Q: A lone cysteine sits among aromatic side chains on the strands of this target, a YmaF family protein from Eubacteriales. The binder is a nanobody, and each chain is numbered sequentially, with no antibody scheme.

Target sequence: MYARNKQPDHDQRPHVHEYRNETSVDDRHRHRMEGITGPVVQVGNSHIHYLCGSTSFDDGHRHFYTDYTGPARYSRDDSHFHEYNGYVAHAGDPLHVHKYHDKTGPAIYSHFY

Starting nanobody: QVQLQESGGGLVQPGGSLRLSCAASGRTLGNYDASWFRQAPGKEREFVAVAFRIGGATFYADSVQGRFTVSRDDAKNTVYLQMNSLKPEDTAVYYCAINRRTRSGPQIYYWGQGTQVTVSA

A model of the two together, with the target as the first chain:
């Protein structure tokens, strides 16, 4: 059986994804992350997207984040999503971080991204 | 030891243009995502644009989409922000930043000192 990353990518049309998640609870609070990913970035035989933004304002601060997703994961109907995980940047008093791990929504197609 | 030096700020009328530059030293820019942030008086610092290190991809805040263009020249170790159709709301100190995601730890940002952009009639 061939690994998926040896096959041509299914969906090479321009698109983005919505994302929304809550971070881990750290320092007795959590934040929301939400937004729209960057456009398709071809990487080998797959594609990824970038996430970039600031969390919700909670406990008196926000955290910046910049990250990229894993490769596309396709469903039976050829729709796809991407998993992502990582840490936000340090912020708050005392300084701390939060983890996140979630999946995007489905592709949103547009040639303007 | 990394240092980022912004330049190109100044006073401009609404509808005008400015080009900001950010020269990096101490680290090779090609290993990092390069971003612009801005901070107006009394407001939180906000994201403006990023030039990702992979694939030539860029991403913009909604408030500047279509007006600003970020670019990078890794051979010159410099990132740029072309700002067109400037509005009074764009008045802020603009900061260059670089960062790189790590597998198991927080993202580390290195910040420049900032350059003032003032848009007024």
């Amino acid at each position: 059986m061939y690994a998926r990353n040896k096959q041509p990518d299914h969906d090479q049309r321009p698109h983005v994804h919505e994302y929304r998640n809550e971070t881990s609870v750290d320092d007795r609070h959590r934040h929301r992350m939400e937004g729209i990913t960057g456009p398709v970035v071809q990487v080998g035989n797959s594609h990824i997207h970038y996430l970039c933004g600031s969390t919700s304002f909670d406990d008196g601060h926000r955290h910046f984040y910049t990250d990229y997703t894993g490769p596309a994961r396709y469903s039976r109907d050829d729709s796809h999503f991407h998993e992502y995980n990582g840490y936000v940047a340090h912020a708050g008093d005392p300084l701390h971080v939060h983890k996140y791990h979630d999946k995007t929504g489905p592709a949103i197609y547009s040639h303007f991204y | 030891q990394v240092q980022l030096q912004e330049s190109g700020g100044g006073l401009v009328q609404p509808g005008g243009s400015l080009r900001l530059s950010c020269a990096a030293s101490g680290r090779t820019l090609g290993n990092y995502d390069a971003s612009w942030f801005r901070q107006a008086p009394g407001k939180e610092r906000e994201f403006v644009a990023v030039a990702f290190r992979i694939g030539g991809a860029t991403f913009y805040a909604d408030s500047v989409q279509g007006r600003f263009t970020v670019s990078r020249d890794d051979a010159k170790n410099t990132v740029y922000l072309q700002m067109n159709s400037l509005k009074p709301e764009d008045t802020a100190v603009y900061y260059c930043a670089i960062n790189r995601r790590t597998r198991s730890g927080p993202q580390i940002y290195y910040w420049g000192q900032g350059t003032q952009v003032t848009v007024s009639a």

How do they meet?

A: Every structure and binding effect here is computed, not measured. The binder's framework and CDR2 cover the target's Tyr50, Cys52 and Phe64, while CDR3 reaches target residues Thr66, Asp67 and Tyr87. Each step is compared with the template, the best design so far.

Q: What does Q107K, in CDR3, do?

A: It is predicted to be advantageous, and becomes the template. Gln107 packs on the target's Tyr65 and Thr66 and hydrogen-bonds to the backbone at Thr66 and Tyr87. Lysine bonds to both the backbone and side chain of Thr66, while the binder's Tyr109 loses its bond to that residue. A positive charge may suit the neighbourhood of the target's Asp67.

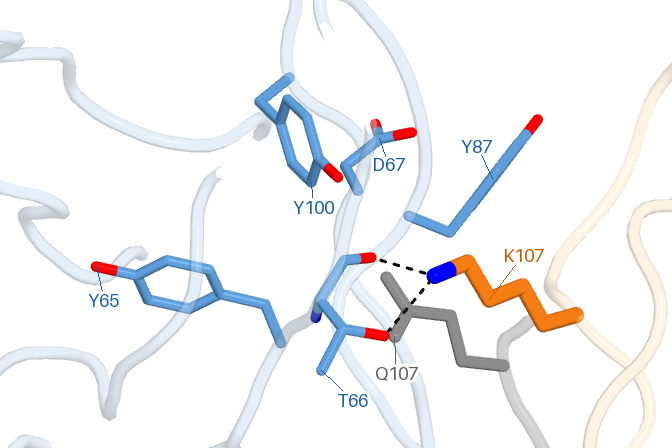
Q107K, with the old side chain gray, the new one orange, and target residues including Thr66, Asp67 and Tyr87 blue. Only one of the repeated predictions is pictured each time, with dashes for its possible hydrogen bonds; only those that persist from model to model count as bonds in the text.

Q: And R53K, in CDR2?

A: Predicted affinity is lower. Arg53 makes a backbone hydrogen bond to the target's Tyr68, whereas lysine has no lasting contact. Both have the same backbone, so the effect may be an indirect shift of the loop.

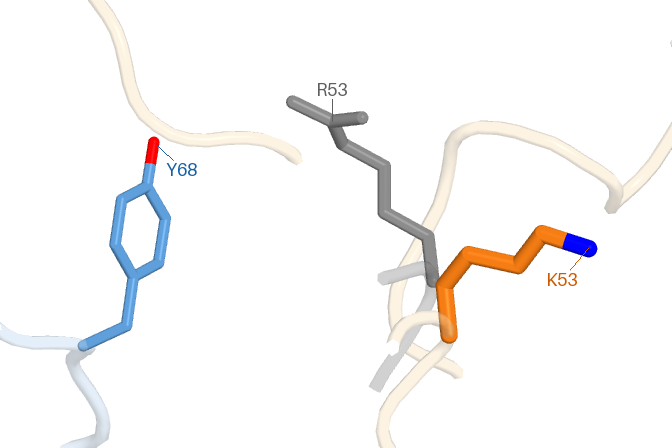
R53K beside the target's Tyr68.

Q: What about Y109F, in CDR3?

A: The modelled interface deteriorates sharply. Tyr109 rests on the target's Ala89, and with phenylalanine the complex cannot be placed reliably. Only a hydroxyl is removed, and the template's contacts do not explain so large an effect.

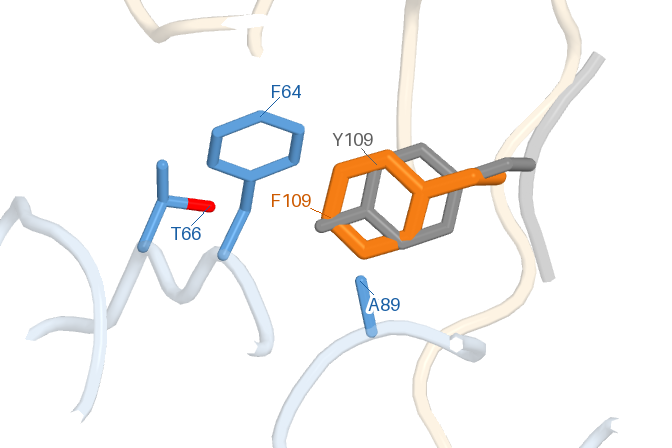
Y109F with the target's Phe64, Thr66 and Ala89.

Q: How does A57V fare in CDR2?

A: It is predicted to be tolerated. Valine keeps alanine's contact with the target's Tyr50 and also reaches Pro39, without any clear benefit, so the template keeps alanine.

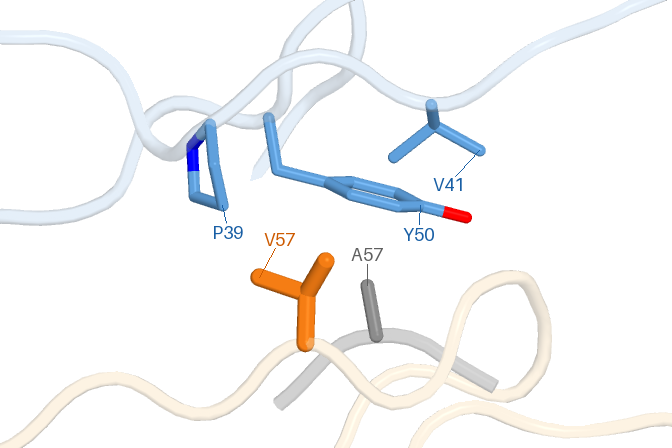
A57V near the target's Pro39, Val41 and Tyr50.

Q: And G55W, in the same loop?

A: This is expected to hurt. Gly55 only grazes the target's Val41, and tryptophan leaves the binding arrangement uncertain. The loop may need glycine's flexibility or lack room for a large ring system.

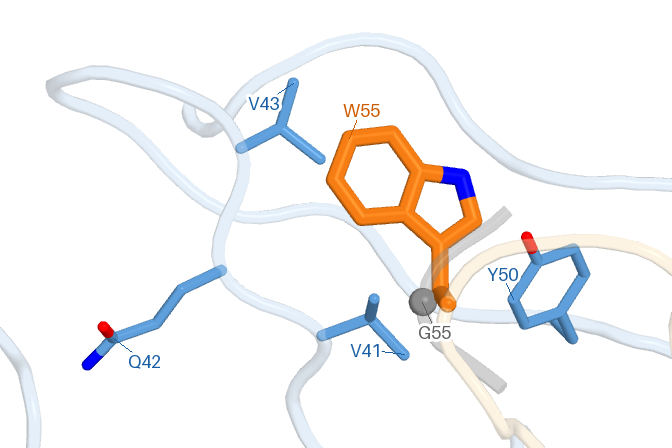
G55W with the target's Val41, Gln42, Val43 and Tyr50.

Q: What follows from F59L, also in CDR2?

A: The design is predicted to bind more weakly. Phe59 lies on the target's Cys52, while leucine touches Tyr50, Leu51 and Cys52. It reaches more residues, but a flat ring perhaps fits this surface better than a branched chain.

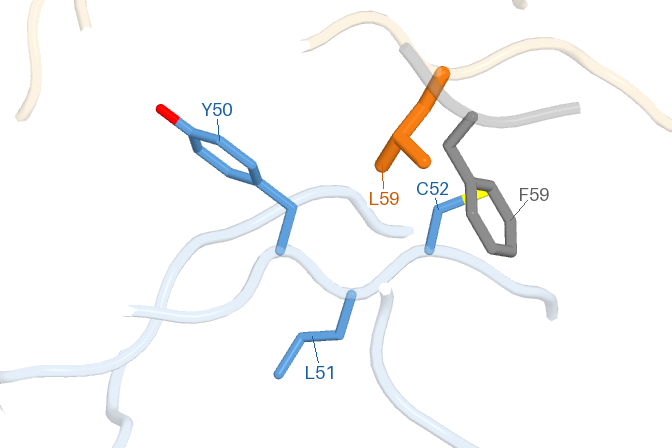
F59L against the target's Tyr50, Leu51 and Cys52.

Q: What does P106V do in CDR3?

A: Predicted affinity is about unchanged, and proline stays. Pro106 contacts the target's Tyr87, His90 and Val97, and valine retains only Tyr87. Meanwhile the binder's Lys107 trades a hydrogen bond to the target's Thr66 for a salt bridge with Asp67, which may offset the loss.

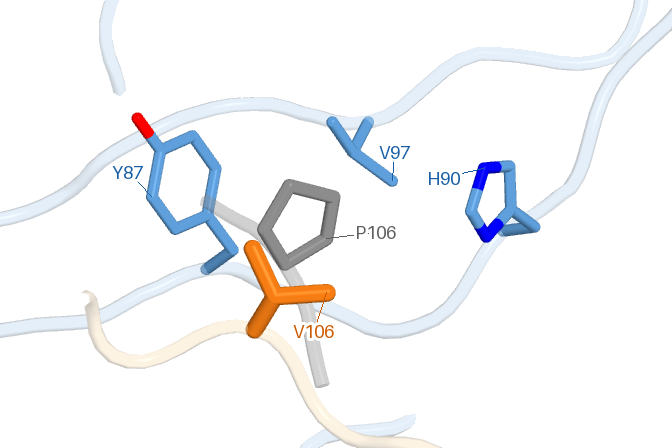
P106V with the target's Tyr87, His90 and Val97.

Q: And Y109A?

A: It is predicted to be damaging. Tyrosine's contact with the target's Ala89 disappears, and alanine finds no stable replacement. Its reach is probably too short, although size cannot explain why phenylalanine fares worse still.

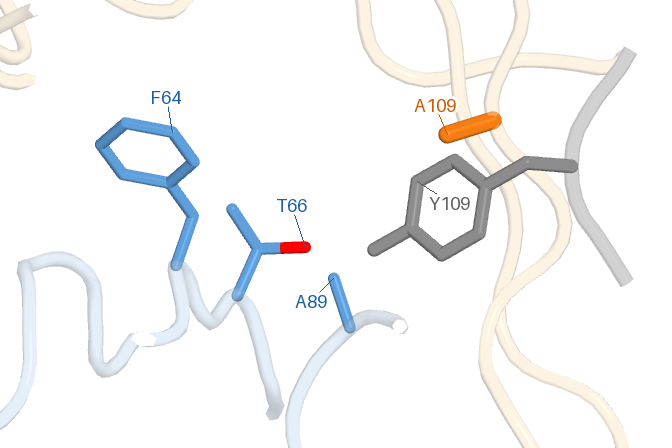
Y109A near the target's Phe64, Thr66 and Ala89.

Q: What about A57S?

A: The modelled interface is neither better nor worse. Serine sits against the target's Tyr50 as alanine does. Together with valine, this suggests that the position accepts small side chains, polar or not.

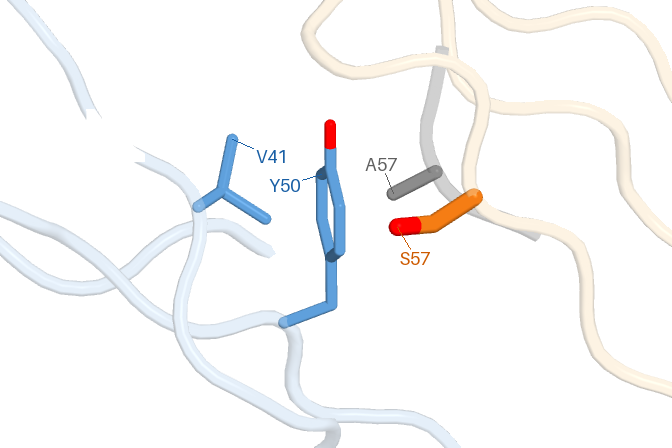
A57S beside the target's Val41 and Tyr50.

Q: How does F52W fare in CDR2?

A: Predicted affinity is much lower. The binder's Phe52 nestles against the target's Tyr50, Thr66 and Tyr68, and with tryptophan no dependable arrangement emerges. The larger rings may crowd this space.

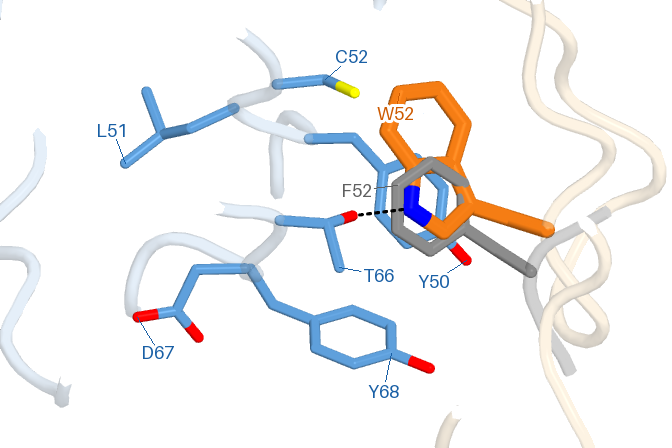
F52W among the target's Tyr50, Cys52, Thr66 and Tyr68.

Q: And F52V?

A: Valine is expected to hurt. Of phenylalanine's partners it keeps only the target's Tyr50. CDR3 also shifts: Pro106 leaves the target's Tyr87 and Val97 for Phe64 and Tyr65, and Lys107 loses its bond to the Thr66 backbone. This position seems to influence how both loops sit.

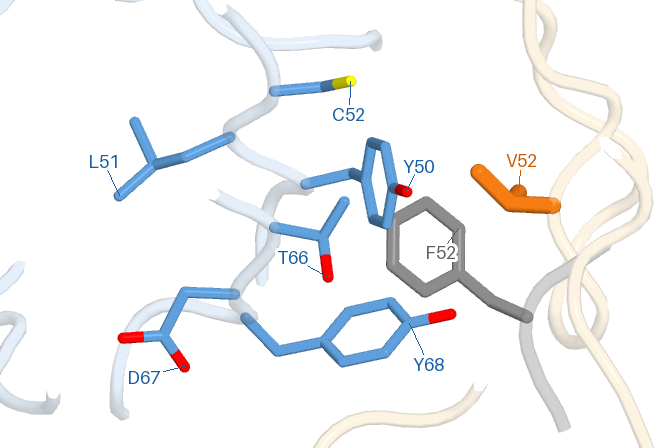
F52V with the target's Tyr50, Cys52, Thr66 and Tyr68.

Q: What happens with G105W, in CDR3?

A: The modelled interface deteriorates. Gly105 brushes the target's Tyr87, but tryptophan makes no consistent contact, and the neighbouring Pro106 loses the target's Val97. The added bulk may disturb the loop while burying nothing.

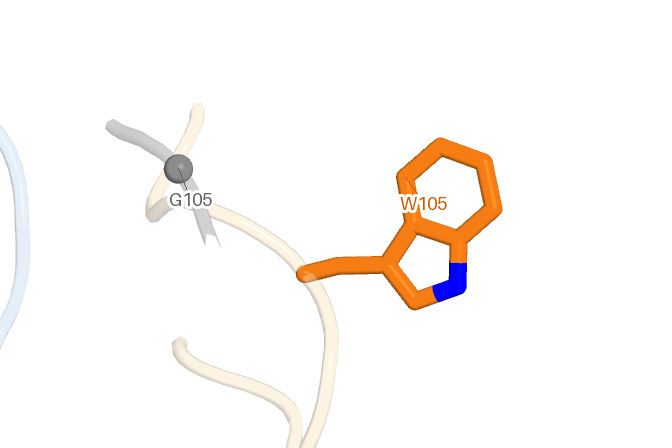
G105W, with the old binder laid onto the new pose and no target residue close enough to be drawn.

Q: And S104F, next door?

A: It is predicted to be tolerated, and the template stays as it is. Serine and phenylalanine both hydrogen-bond to the target's Tyr87 through their backbone, so the side chain seems to matter little.

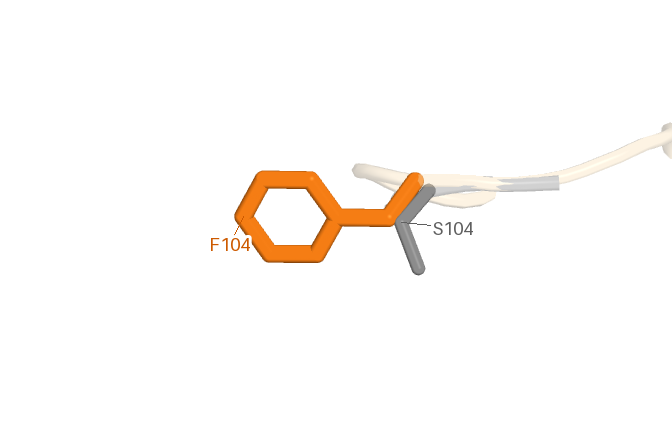
S104F, with no target residue near enough to be drawn.

Q: What do F52G, R53K, P106I and Y109F do together?

A: The design is predicted to bind much more tightly, and all four substitutions enter the template. Gly52 gives up phenylalanine's packing and merely skims the target's Tyr68, while the binder's Val50 now meets the target's Tyr50. Ile106 covers the target's Tyr87 and Val97 but lacks proline's contact with His90, and Lys107 gains a salt bridge to Asp67. Lys53 keeps the backbone bond to Tyr68, and Phe109 stays on Ala89.

No single substitution can take the credit. R53K and Y109F are each predicted to hurt alone, so their effects appear to depend on their surroundings.

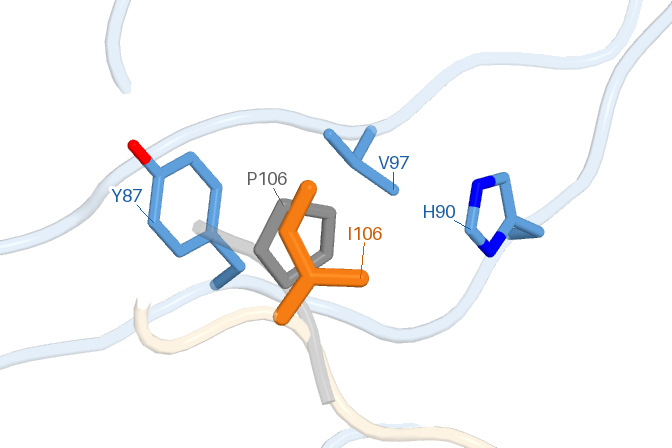
P106I with the target's Tyr87, His90 and Val97.

Q: What does G52L do to this template?

A: It is predicted to be damaging. Unlike glycine, leucine packs on the target's Tyr50 and Tyr68, but the binder's Lys53 and Ile54 both lose their backbone hydrogen bonds to Tyr68. In this template, glycine may let CDR2 take the shape those bonds need.

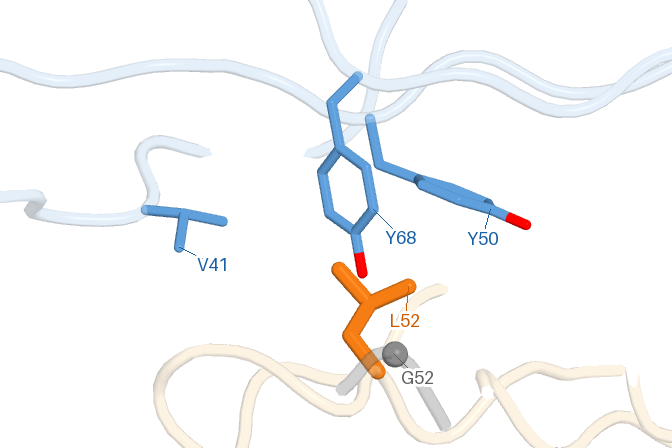
G52L near the target's Val41, Tyr50 and Tyr68.

Q: And K107R?

A: The modelled interface improves, and arginine is carried forward. Like lysine, it packs on the target's Thr66, bonds to that residue's backbone and pairs with Asp67, though it drops the bonds to Tyr87 and Tyr100. The binder's Phe47 and Phe109 both gain contact with the target's Phe64. Arginine's broad charged group may hold CDR3 in a way that favors this aromatic packing.

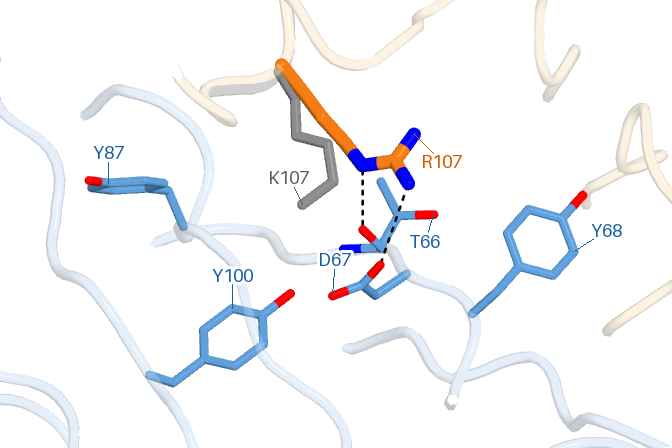
K107R with the target's Thr66, Asp67, Tyr68, Tyr87 and Tyr100.

Q: What about G52L, G55S, T58P and I106L together?

A: Predicted affinity is lower. In CDR2, Leu52 adds packing on the target's Tyr50 and Tyr68, Ser55 grazes Val41 as glycine does, and Pro58 loses threonine's faint touch on Pro39. In CDR3, Leu106 keeps isoleucine's partners, Tyr87 and Val97. The binder's Lys53 and Ile54 again lose their bonds to Tyr68, which suggests a role for G52L, but the four effects cannot be separated.

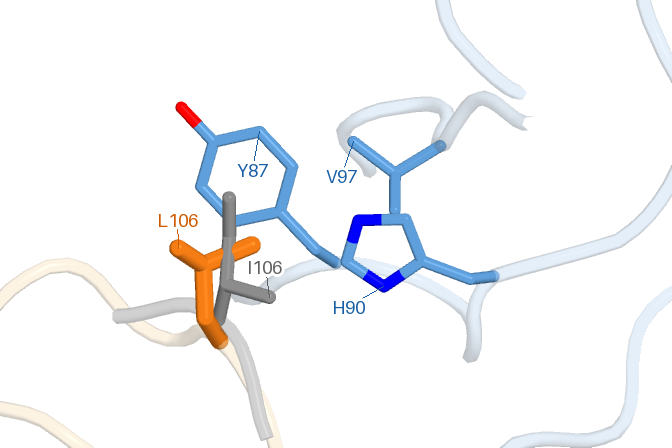
I106L against the target's Tyr87, His90 and Val97.

Q: How does I106A fare?

A: It is predicted to bind far more weakly. Alanine still touches the target's Tyr87 but loses isoleucine's contact with Val97, and the binder's Phe47 and Phe109 both come off the target's Phe64. Isoleucine's nonpolar bulk probably steadies the interface beyond its own neighbours.

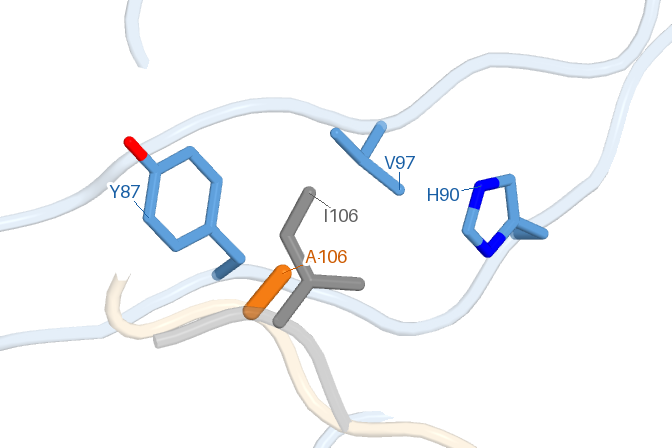
I106A beside the target's Tyr87, His90 and Val97.

Q: And I106E?

A: Glutamate is expected to hurt badly. It too keeps the target's Tyr87 and loses Val97, and the same packing on Phe64 disappears. New contacts, including a bond from the binder's Asp33 to the target's Tyr50, do not compensate. A carboxylate likely suits this nonpolar patch poorly.

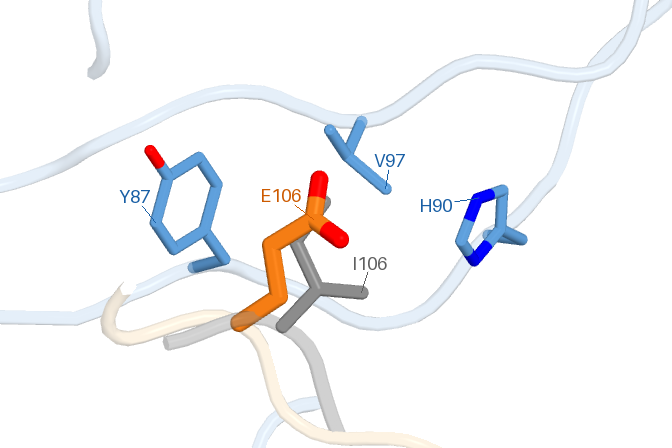
I106E with the target's Tyr87, His90 and Val97.

Q: Which design comes out best overall?

A: The template with F52G, R53K, P106I, Q107R and Y109F relative to the start. It is predicted to bind much more tightly than the starting nanobody, with a confidently modelled interface.

Final sequence: QVQLQESGGGLVQPGGSLRLSCAASGRTLGNYDASWFRQAPGKEREFVAVAGKIGGATFYADSVQGRFTVSRDDAKNTVYLQMNSLKPEDTAVYYCAINRRTRSGIRIFYWGQGTQVTVSA

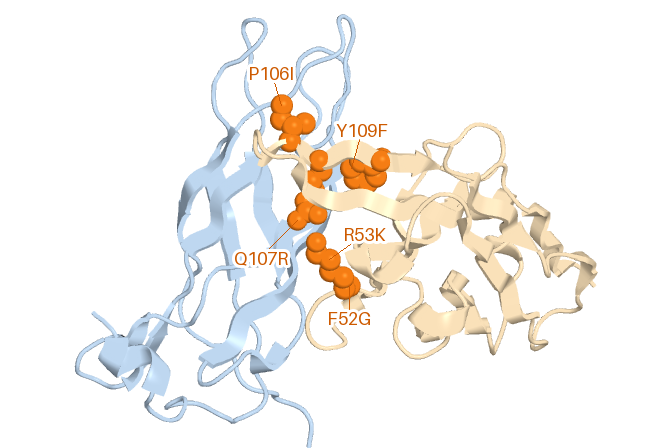
The whole final complex, with the target pale blue, the binder pale orange, and side chains that differ from the start as orange spheres.

Q: What does this target want from a binder?

A: In CDR3, the predictions favor a sizeable nonpolar side chain at 106, such as isoleucine, spanning the target's Tyr87 and Val97. They favor a positive charge at 107, preferably arginine, which bonds to the target's Thr66 backbone and joins the binder's Arg101 in pairing with Asp67. Aromatic rings at binder positions 37, 47 and 109 gather around the target's Phe64, although the choice between tyrosine and phenylalanine at 109 depends on context.

In CDR2, they favor phenylalanine at 59 over the target's Cys52 and, in the final setting, glycine at 52, with the backbone of 53 and 54 bonded to the target's Tyr68. Positions 57 and 104 appear permissive for the substitutions tried.

The predictions argue against tryptophan at 52, 55 or 105, valine or leucine at 52, alanine or glutamate at 106, and alanine at 109. Extra packing is not expected to help when it costs the backbone bonds that hold CDR2 to the target.